Changing an antibody against a TusA family sulfurtransferase

The target is a sulfurtransferase TusA family protein from Thiomicrospira.

Target sequence: MFEVDLRGLVCPMPLIRLKKVLVEQRDVAEFKLLLSDRGALKDVPAFCHQAGLDAEVSKDEETLIIWVKRRQNTIEQDKI

Starting antibody Fv, numbered sequentially along its heavy (H:) and light (L:) chains: VH: QVQLQQSRAELARPGASVKMSCKASGYNFTNDNMQWVKQRPGQALEWIGYINPYNGYTKNNQKFKDKATLTADKSSSTAYMQLSSLTSDDSAVYYCARGNGLLDYWGQGTTLTVSS VL: DIVLTQSPAILSVTPGDSVSLSCRASQSVGHDLHWYQQRSHESPRLLITYALELHSGIPSRFSGNGSGTDFTLNINSVETEDFGMYFCQQDERLPLTFGGGTKLEIK

Predicted starting complex, target first:
Amino acid sequence: MFEVDLRGLVCPMPLIRLKKVLVEQRDVAEFKLLLSDRGALKDVPAFCHQAGLDAEVSKDEETLIIWVKRRQNTIEQDKI
Amino acid sequence: QVQLQQSRAELARPGASVKMSCKASGYNFTNDNMQWVKQRPGQALEWIGYINPYNGYTKNNQKFKDKATLTADKSSSTAYMQLSSLTSDDSAVYYCARGNGLLDYWGQGTTLTVSS
Amino acid sequence: DIVLTQSPAILSVTPGDSVSLSCRASQSVGHDLHWYQQRSHESPRLLITYALELHSGIPSRFSGNGSGTDFTLNINSVETEDFGMYFCQQDERLPLTFGGGTKLEIK
């Protein structure tokens, strides 16, 4: 599990940083995203769906959390 | 340190085939796609295709469907590209590059010269 | 296929000048646009990711902006090691495509 603090960032930066972290942390299967921009609640799950990643939205006190998980042994997707 | 070490320059005749390699080190080879890119002088870089070394899945640019065959060997952390039915248009520098979109590490390139 | 058109083709400058390089996409790529530098006889080097983010280890004089179809790479106060080719690349849609490049050369 790898924690990514994206609080204080607004669209499009949370998604851009997530994409960068996914590239940088190839060996990590699970990411905990900490967010403050509610726009990310739409953008991040949408990206994950297109990218073949699992996303689950939750909340811990006033912090928005999205759990992002890589799928293992899945059928290869056509989109990069 | 992530490193992609490509095989030596190749000289080939028209109609022949060549197989070039890209050996990865410094990361888990199966955790990312390996892309192949063609560069001819004065022309834009061209994407050839990728291989997913975890499961062997490949996706080729349609332009290279019958030209390039991509394979990988997990045990040696090496990706391969075979180019068939060579013509002078295949003379170029060929790069392997790591990534599933953006390409953050590149090999040094393999120069292929096809001449009669 | 998404066509990336770079301009100008050649940009002649003196070290210390600041420059902007343009990349235009034939259809929207969102922020899925990356910039590379290629010095003579070298492989490409990733500079800017996702239109806006400086790649690790790249000097802060490089920056990028834009989204959708219009993108800019900026080099503030060009240094002698900056001369070479610059390419944009999109990964919104396969096939991956590259721009034709801008050659940055000494005036």

All structures and outcomes here are computed predictions, with no experimental measurements behind them.

The first step, H:N33W, scores below the starting sequence. It puts a bulky tryptophan in place of a small polar asparagine in CDR-H1. Neither version can be placed reliably on the target, so contacts cannot explain the difference.

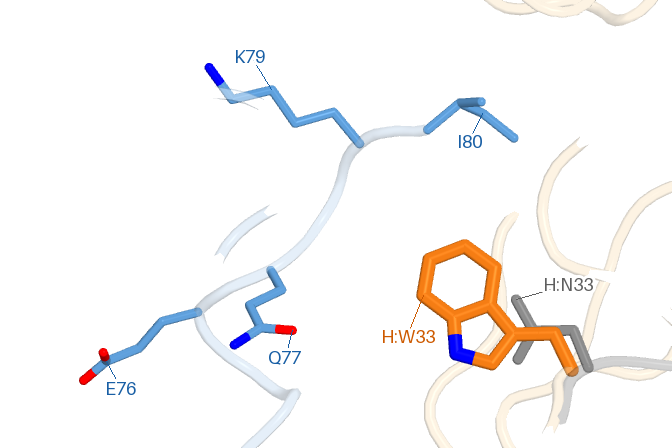
H:N33W is shown with target Glu76, Gln77, Lys79 and Ile80, with the old side chain gray, the new one orange and the target residues blue. In every panel, a dashed line is a polar contact in that particular model; the text counts only contacts that most of the models share.

The replacement H:N31L, also in CDR-H1, is computed to be favorable. The antibody now takes a definite position, with H:Leu31 resting against target loop residues Arg26 and Asp27. Leucine may suit the hydrocarbon portions of these charged side chains better than asparagine does. This design becomes the parent sequence, on which further replacements are made.

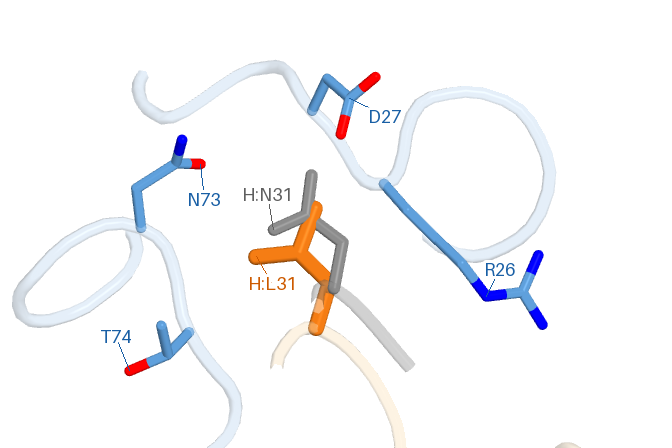
H:N31L is shown with target Arg26, Asp27, Asn73 and Thr74.

With H:L31N+H:N100Q+L:D91E, computed binding goes down sharply. In the parent sequence, H:Leu31 meets target Arg26 and Asp27, and H:Asn100 in CDR-H3 grazes target Gln77, Asp78 and Lys79. L:Asp91 in CDR-L3 holds target Lys79 through a salt bridge and a backbone hydrogen bond. Removing the leucine while lengthening the other two side chains leaves no reliable binding position, and the set is dropped.

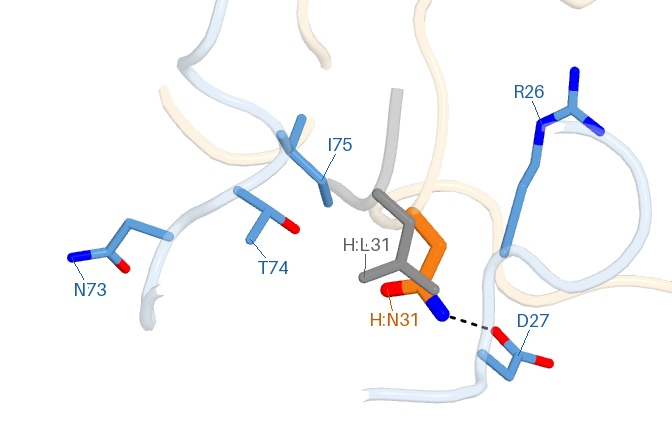
H:L31N is shown with target Arg26, Asp27, Asn73, Thr74 and Ile75.

L:E53L, in CDR-L2, is expected to enhance affinity. The glutamate lies against target Met13, Ile16 and Lys20 and forms salt bridges with target Arg17 and Lys20. Leucine gives up those bridges and settles against Ile16, Arg17 and Lys20 on the same helix. Elsewhere, H:Tyr50 loses its hydrogen bond to target Asp78, and L:Asp91 loses its polar bonds to target Lys79. Nonpolar packing on this helix apparently outweighs these losses, and the leucine joins the parent sequence.

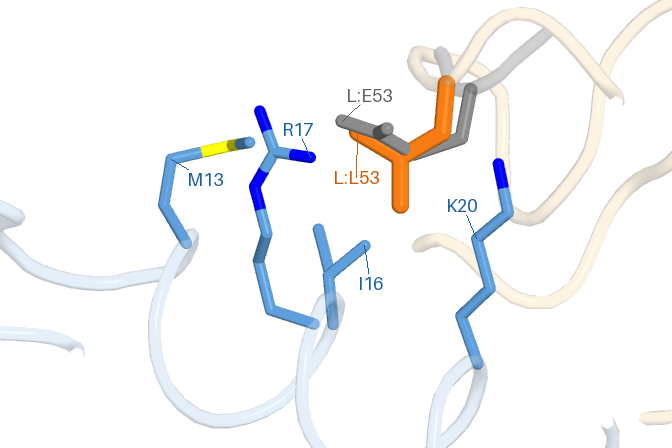
L:E53L is shown with target Met13, Ile16, Arg17 and Lys20.

H:R98D is predicted to be severely damaging. H:Arg98 in CDR-H3 lies against target Arg26 despite their shared positive charge. Aspartate might seem a natural partner for that arginine, yet the complex can no longer be modelled reliably. The long side chain may provide packing or loop support that matters more than the repulsion, and it stays.

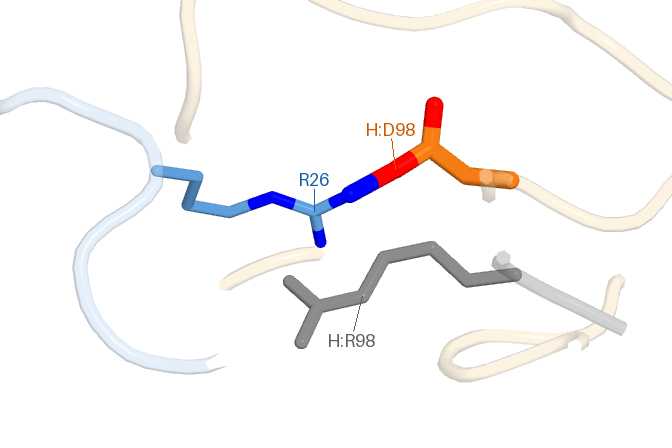
H:R98D is shown with target Arg26.

The step H:N33S+L:L53I+L:L94W scores far below the parent sequence. Beforehand, H:Asn33 only brushes target Ile75 and Asp78, L:Leu53 sits on the target helix, and L:Leu94 in CDR-L3 has no lasting contact. Afterwards, the antibody's placement is uncertain. The branching of isoleucine or the bulk of tryptophan could be responsible, but the effects cannot be separated, and none of the three is kept.

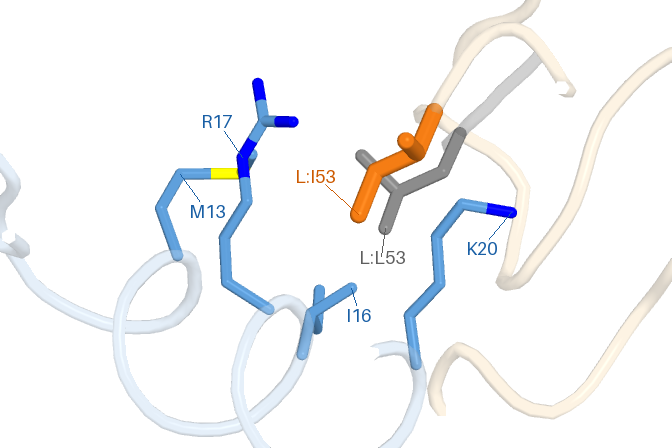
L:L53I is shown with target Met13, Ile16, Arg17 and Lys20.

H:L31F+H:L102M+L:Y50W is computed to be unfavorable. H:Phe31 keeps the leucine's partners, and L:Trp50 in CDR-L2 adds target Val23 to the tyrosine's contacts with target Ile16, Lys19 and Lys20. However, H:Met102 in CDR-H3 loses the contact with that valine, H:Arg98 stops packing against target Arg26, and L:Leu54 loses a backbone hydrogen bond to target Lys20. The larger ring may gain its contact at a neighbor's expense. The parent sequence is retained.

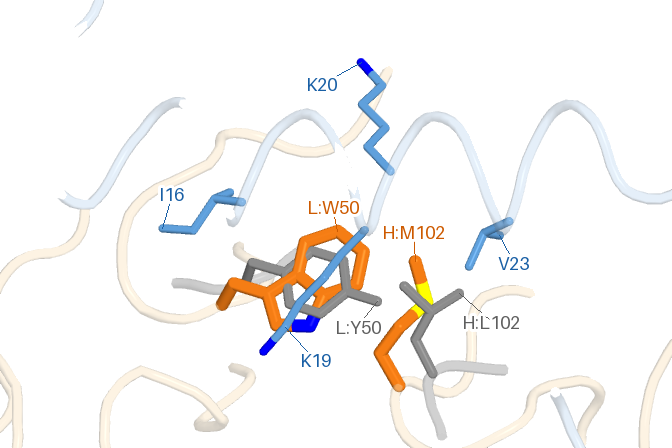
L:Y50W and H:L102M are shown with target Ile16, Lys19, Lys20 and Val23.

With H:N33W+H:N100R+L:T49V, computed binding goes up. H:Trp33 only skims target Asp78 and H:Arg100 only skims target Ile75, contacts as faint as those of the asparagines they replace. The clearer change is in the framework, where L:Val49 presses against target Lys20, which the threonine hardly reaches, although L:Leu54 loses its backbone hydrogen bond to that lysine. All three replacements are carried forward. Since H:N33W alone scores below the start, it may depend on its surroundings or simply be offset by its companions.

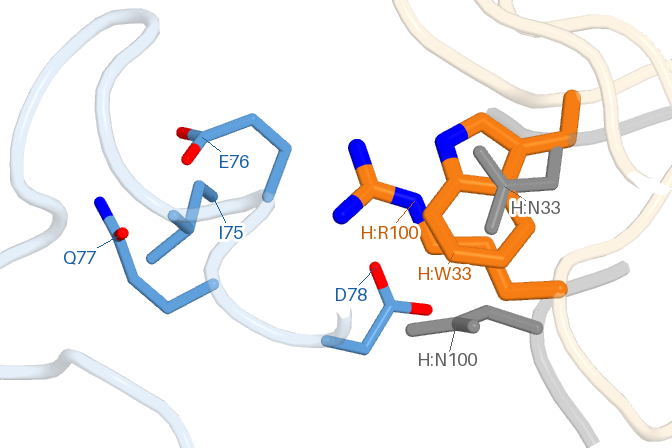
H:N100R and H:N33W are shown with target Ile75, Glu76, Gln77 and Asp78.

H:Y54N+L:Y50F+L:R93G is predicted to be advantageous. In CDR-H2, the packing of H:Tyr54 against target Asn73 gives way to a faint contact between H:Asn54 and target Glu76. Without its hydroxyl, the ring at L:50 meets target Lys19 and Lys20 instead of Ile16 and Lys19. Position L:93 has no persistent contact in either form, but nearby L:Asp91 regains its salt bridge to target Lys79, perhaps because glycine lets CDR-L3 adjust. The three enter the parent sequence together, their separate contributions unknown.

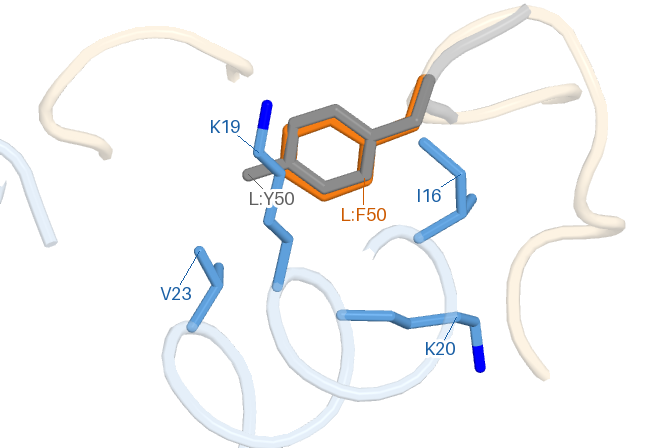
L:Y50F is shown with target Ile16, Lys19, Lys20 and Val23.

H:Y50K+L:G30N+L:D91Y is expected to reduce affinity greatly. H:Lys50 in CDR-H2 trades a faint contact with target Gln77 for a salt bridge to target Asp78, while L:30 in CDR-L1 remains without a stable partner. L:Tyr91 loses the aspartate's bonds to target Lys79, and H:Arg100 lets go of target Arg26 and the backbone of Asp78. The new salt bridge and some added packing against target Arg26 and Ile75 apparently fail to compensate, and the set is discarded.

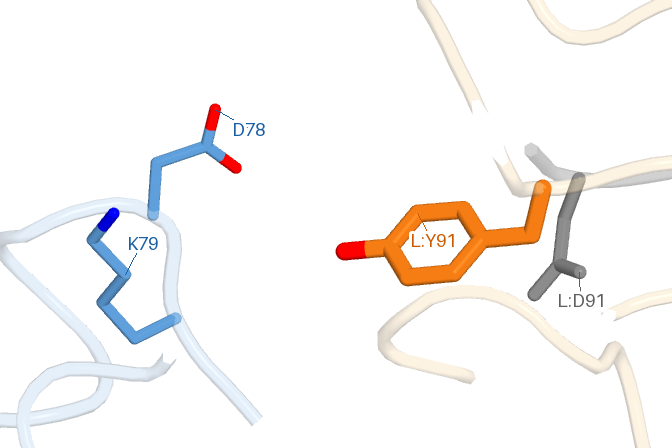
L:D91Y is shown with target Asp78 and Lys79.

The step H:L103F+L:L54P+L:D91Y is computed to be strongly unfavorable. Position H:103 in CDR-H3 has no lasting target contact before or after, and L:54 in CDR-L2 still only grazes target Lys20. L:Tyr91 gives up the salt bridge, lies against target Lys79 and hydrogen bonds to the backbone of target Asp78. The antibody shifts, taking H:Trp33 off target Gln77 and Asp78, and H:Tyr57 off Gln77. This looser hold on the target's tail may explain the result, and the parent sequence stands.

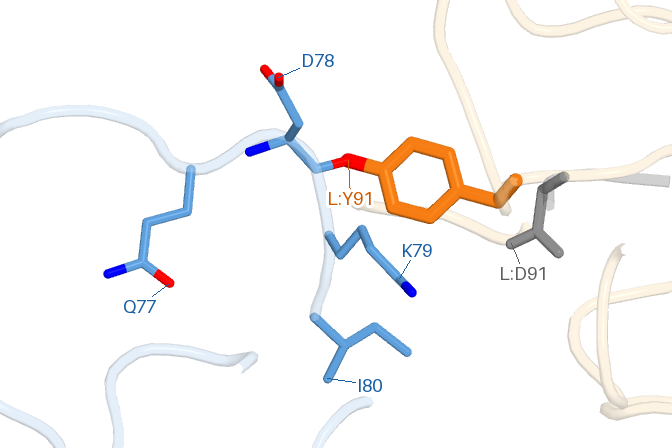
L:D91Y is shown with target Gln77, Asp78, Lys79 and Ile80.

H:L102P scores below the parent sequence. Proline still meets target Val23, but H:Arg100 loses its contacts with target Asp78 and Lys79, and H:Tyr57 leaves target Gln77, despite added packing elsewhere. Proline restricts the backbone and may reshape CDR-H3, so preserving the local contact is not enough. The leucine stays.

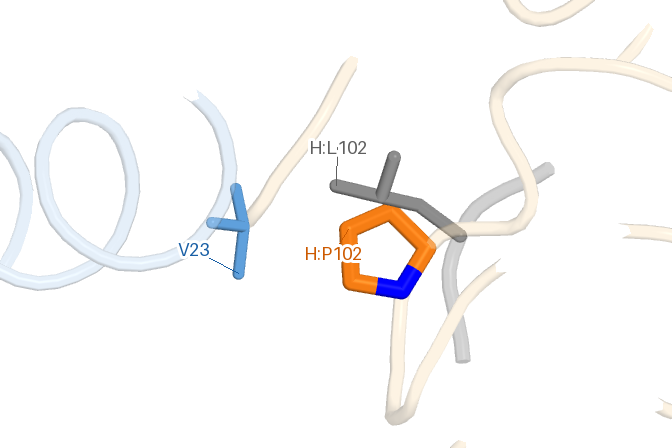
H:L102P is shown with target Val23.

With L:V49T, computed binding goes down steeply. Valine's packing against target Lys20 becomes a hydrogen bond from threonine. H:Tyr57 and H:Arg100 also lose contacts with the target's tail, although H:Lys59 gains a salt bridge to target Asp78. Valine and threonine have nearly the same shape, so this single reversal suggests that nonpolar character is what matters here. The valine is kept.

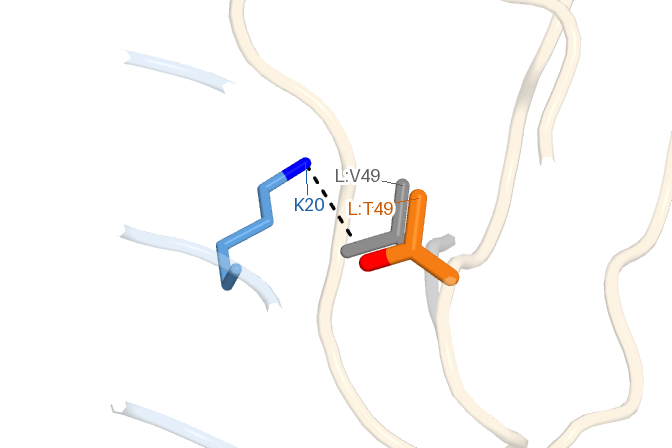
L:V49T is shown with target Lys20.

L:L54S is predicted to be tolerated, scoring about level with the parent sequence. Leucine and serine each make only marginal contact with target Lys20, which probably explains why the change in size and polarity matters so little. The replacement is not carried forward.

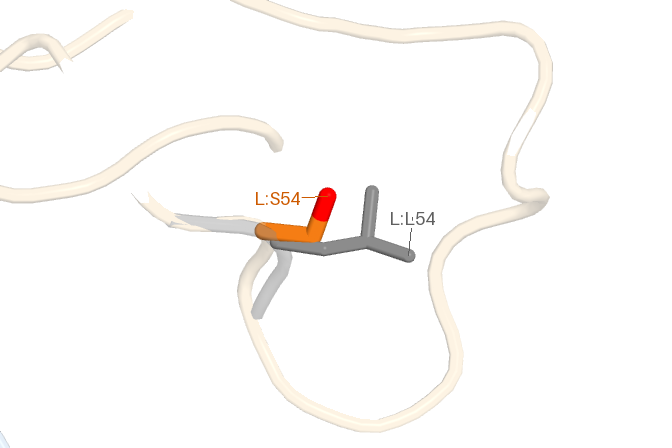
L:L54S is shown, with no target residue near enough to be drawn.

H:Y57V+L:L54P+L:D91Y leaves computed binding about unchanged. H:Val57 in CDR-H2 loses the contact with target Gln77, and L:Pro54 remains at the edge of target Lys20. L:Tyr91 exchanges the salt bridge to target Lys79 for packing and keeps the backbone hydrogen bond, while L:Phe50 gains target Val23 and L:Leu53 gains target Met13. The same light chain pair scores far lower alongside H:L103F, suggesting either that the phenylalanine is harmful or that H:Y57V compensates. The parent sequence is retained.

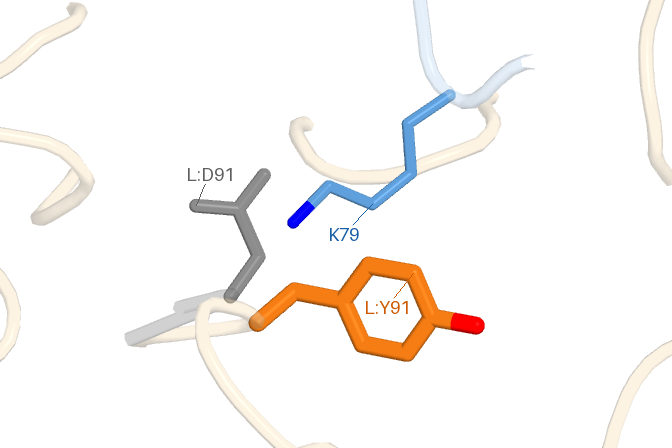
L:D91Y is shown with target Lys79.

The best design overall is H:N31L+H:N33W+H:Y54N+H:N100R+L:T49V+L:Y50F+L:E53L+L:R93G. It scores far above the start, and its interface is predicted with confidence.

Final sequence: VH: QVQLQQSRAELARPGASVKMSCKASGYNFTLDWMQWVKQRPGQALEWIGYINPNNGYTKNNQKFKDKATLTADKSSSTAYMQLSSLTSDDSAVYYCARGRGLLDYWGQGTTLTVSS VL: DIVLTQSPAILSVTPGDSVSLSCRASQSVGHDLHWYQQRSHESPRLLIVFALLLHSGIPSRFSGNGSGTDFTLNINSVETEDFGMYFCQQDEGLPLTFGGGTKLEIK

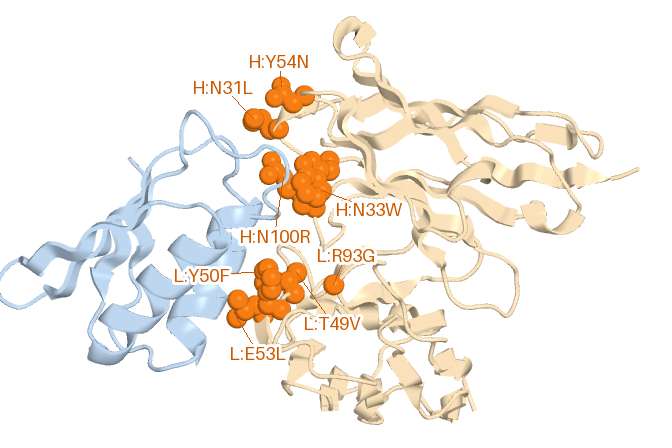
The whole final complex is shown with the target pale blue, the antibody pale orange and the side chains that differ from the start as orange spheres.

Against this target, the predictions favor nonpolar side chains along the helix from Ile16 to Val23, despite its positive charges. The strongest evidence is for L:Val49 and L:Leu53, each tested singly and each lying against target Lys20. L:Phe50 and H:Leu102 extend this patch, while L:His31 meets target Pro12 and Ile16 and L:Asp32 pairs with target Lys19. At the adjoining target loop, the predictions favor leucine at H:31 against Asp27, with H:Asp32 supplying a salt bridge to Arg26.

The target's tail, from Glu76 to Lys79, is held in the model by aromatic packing from H:Trp33 and H:Tyr57, hydrogen bonds from H:Asn52, H:Asn55 and H:Arg100, and a salt bridge from L:Asp91. These preferences are less certain, since H:Tyr57 and L:Asp91 can both be replaced in one combination at little computed cost. The predictions argue against threonine at L:49, glutamate at L:53, aspartate at H:98 and proline at H:102. They also caution against giving up nonpolar packing on the helix for a new hydrogen bond or salt bridge.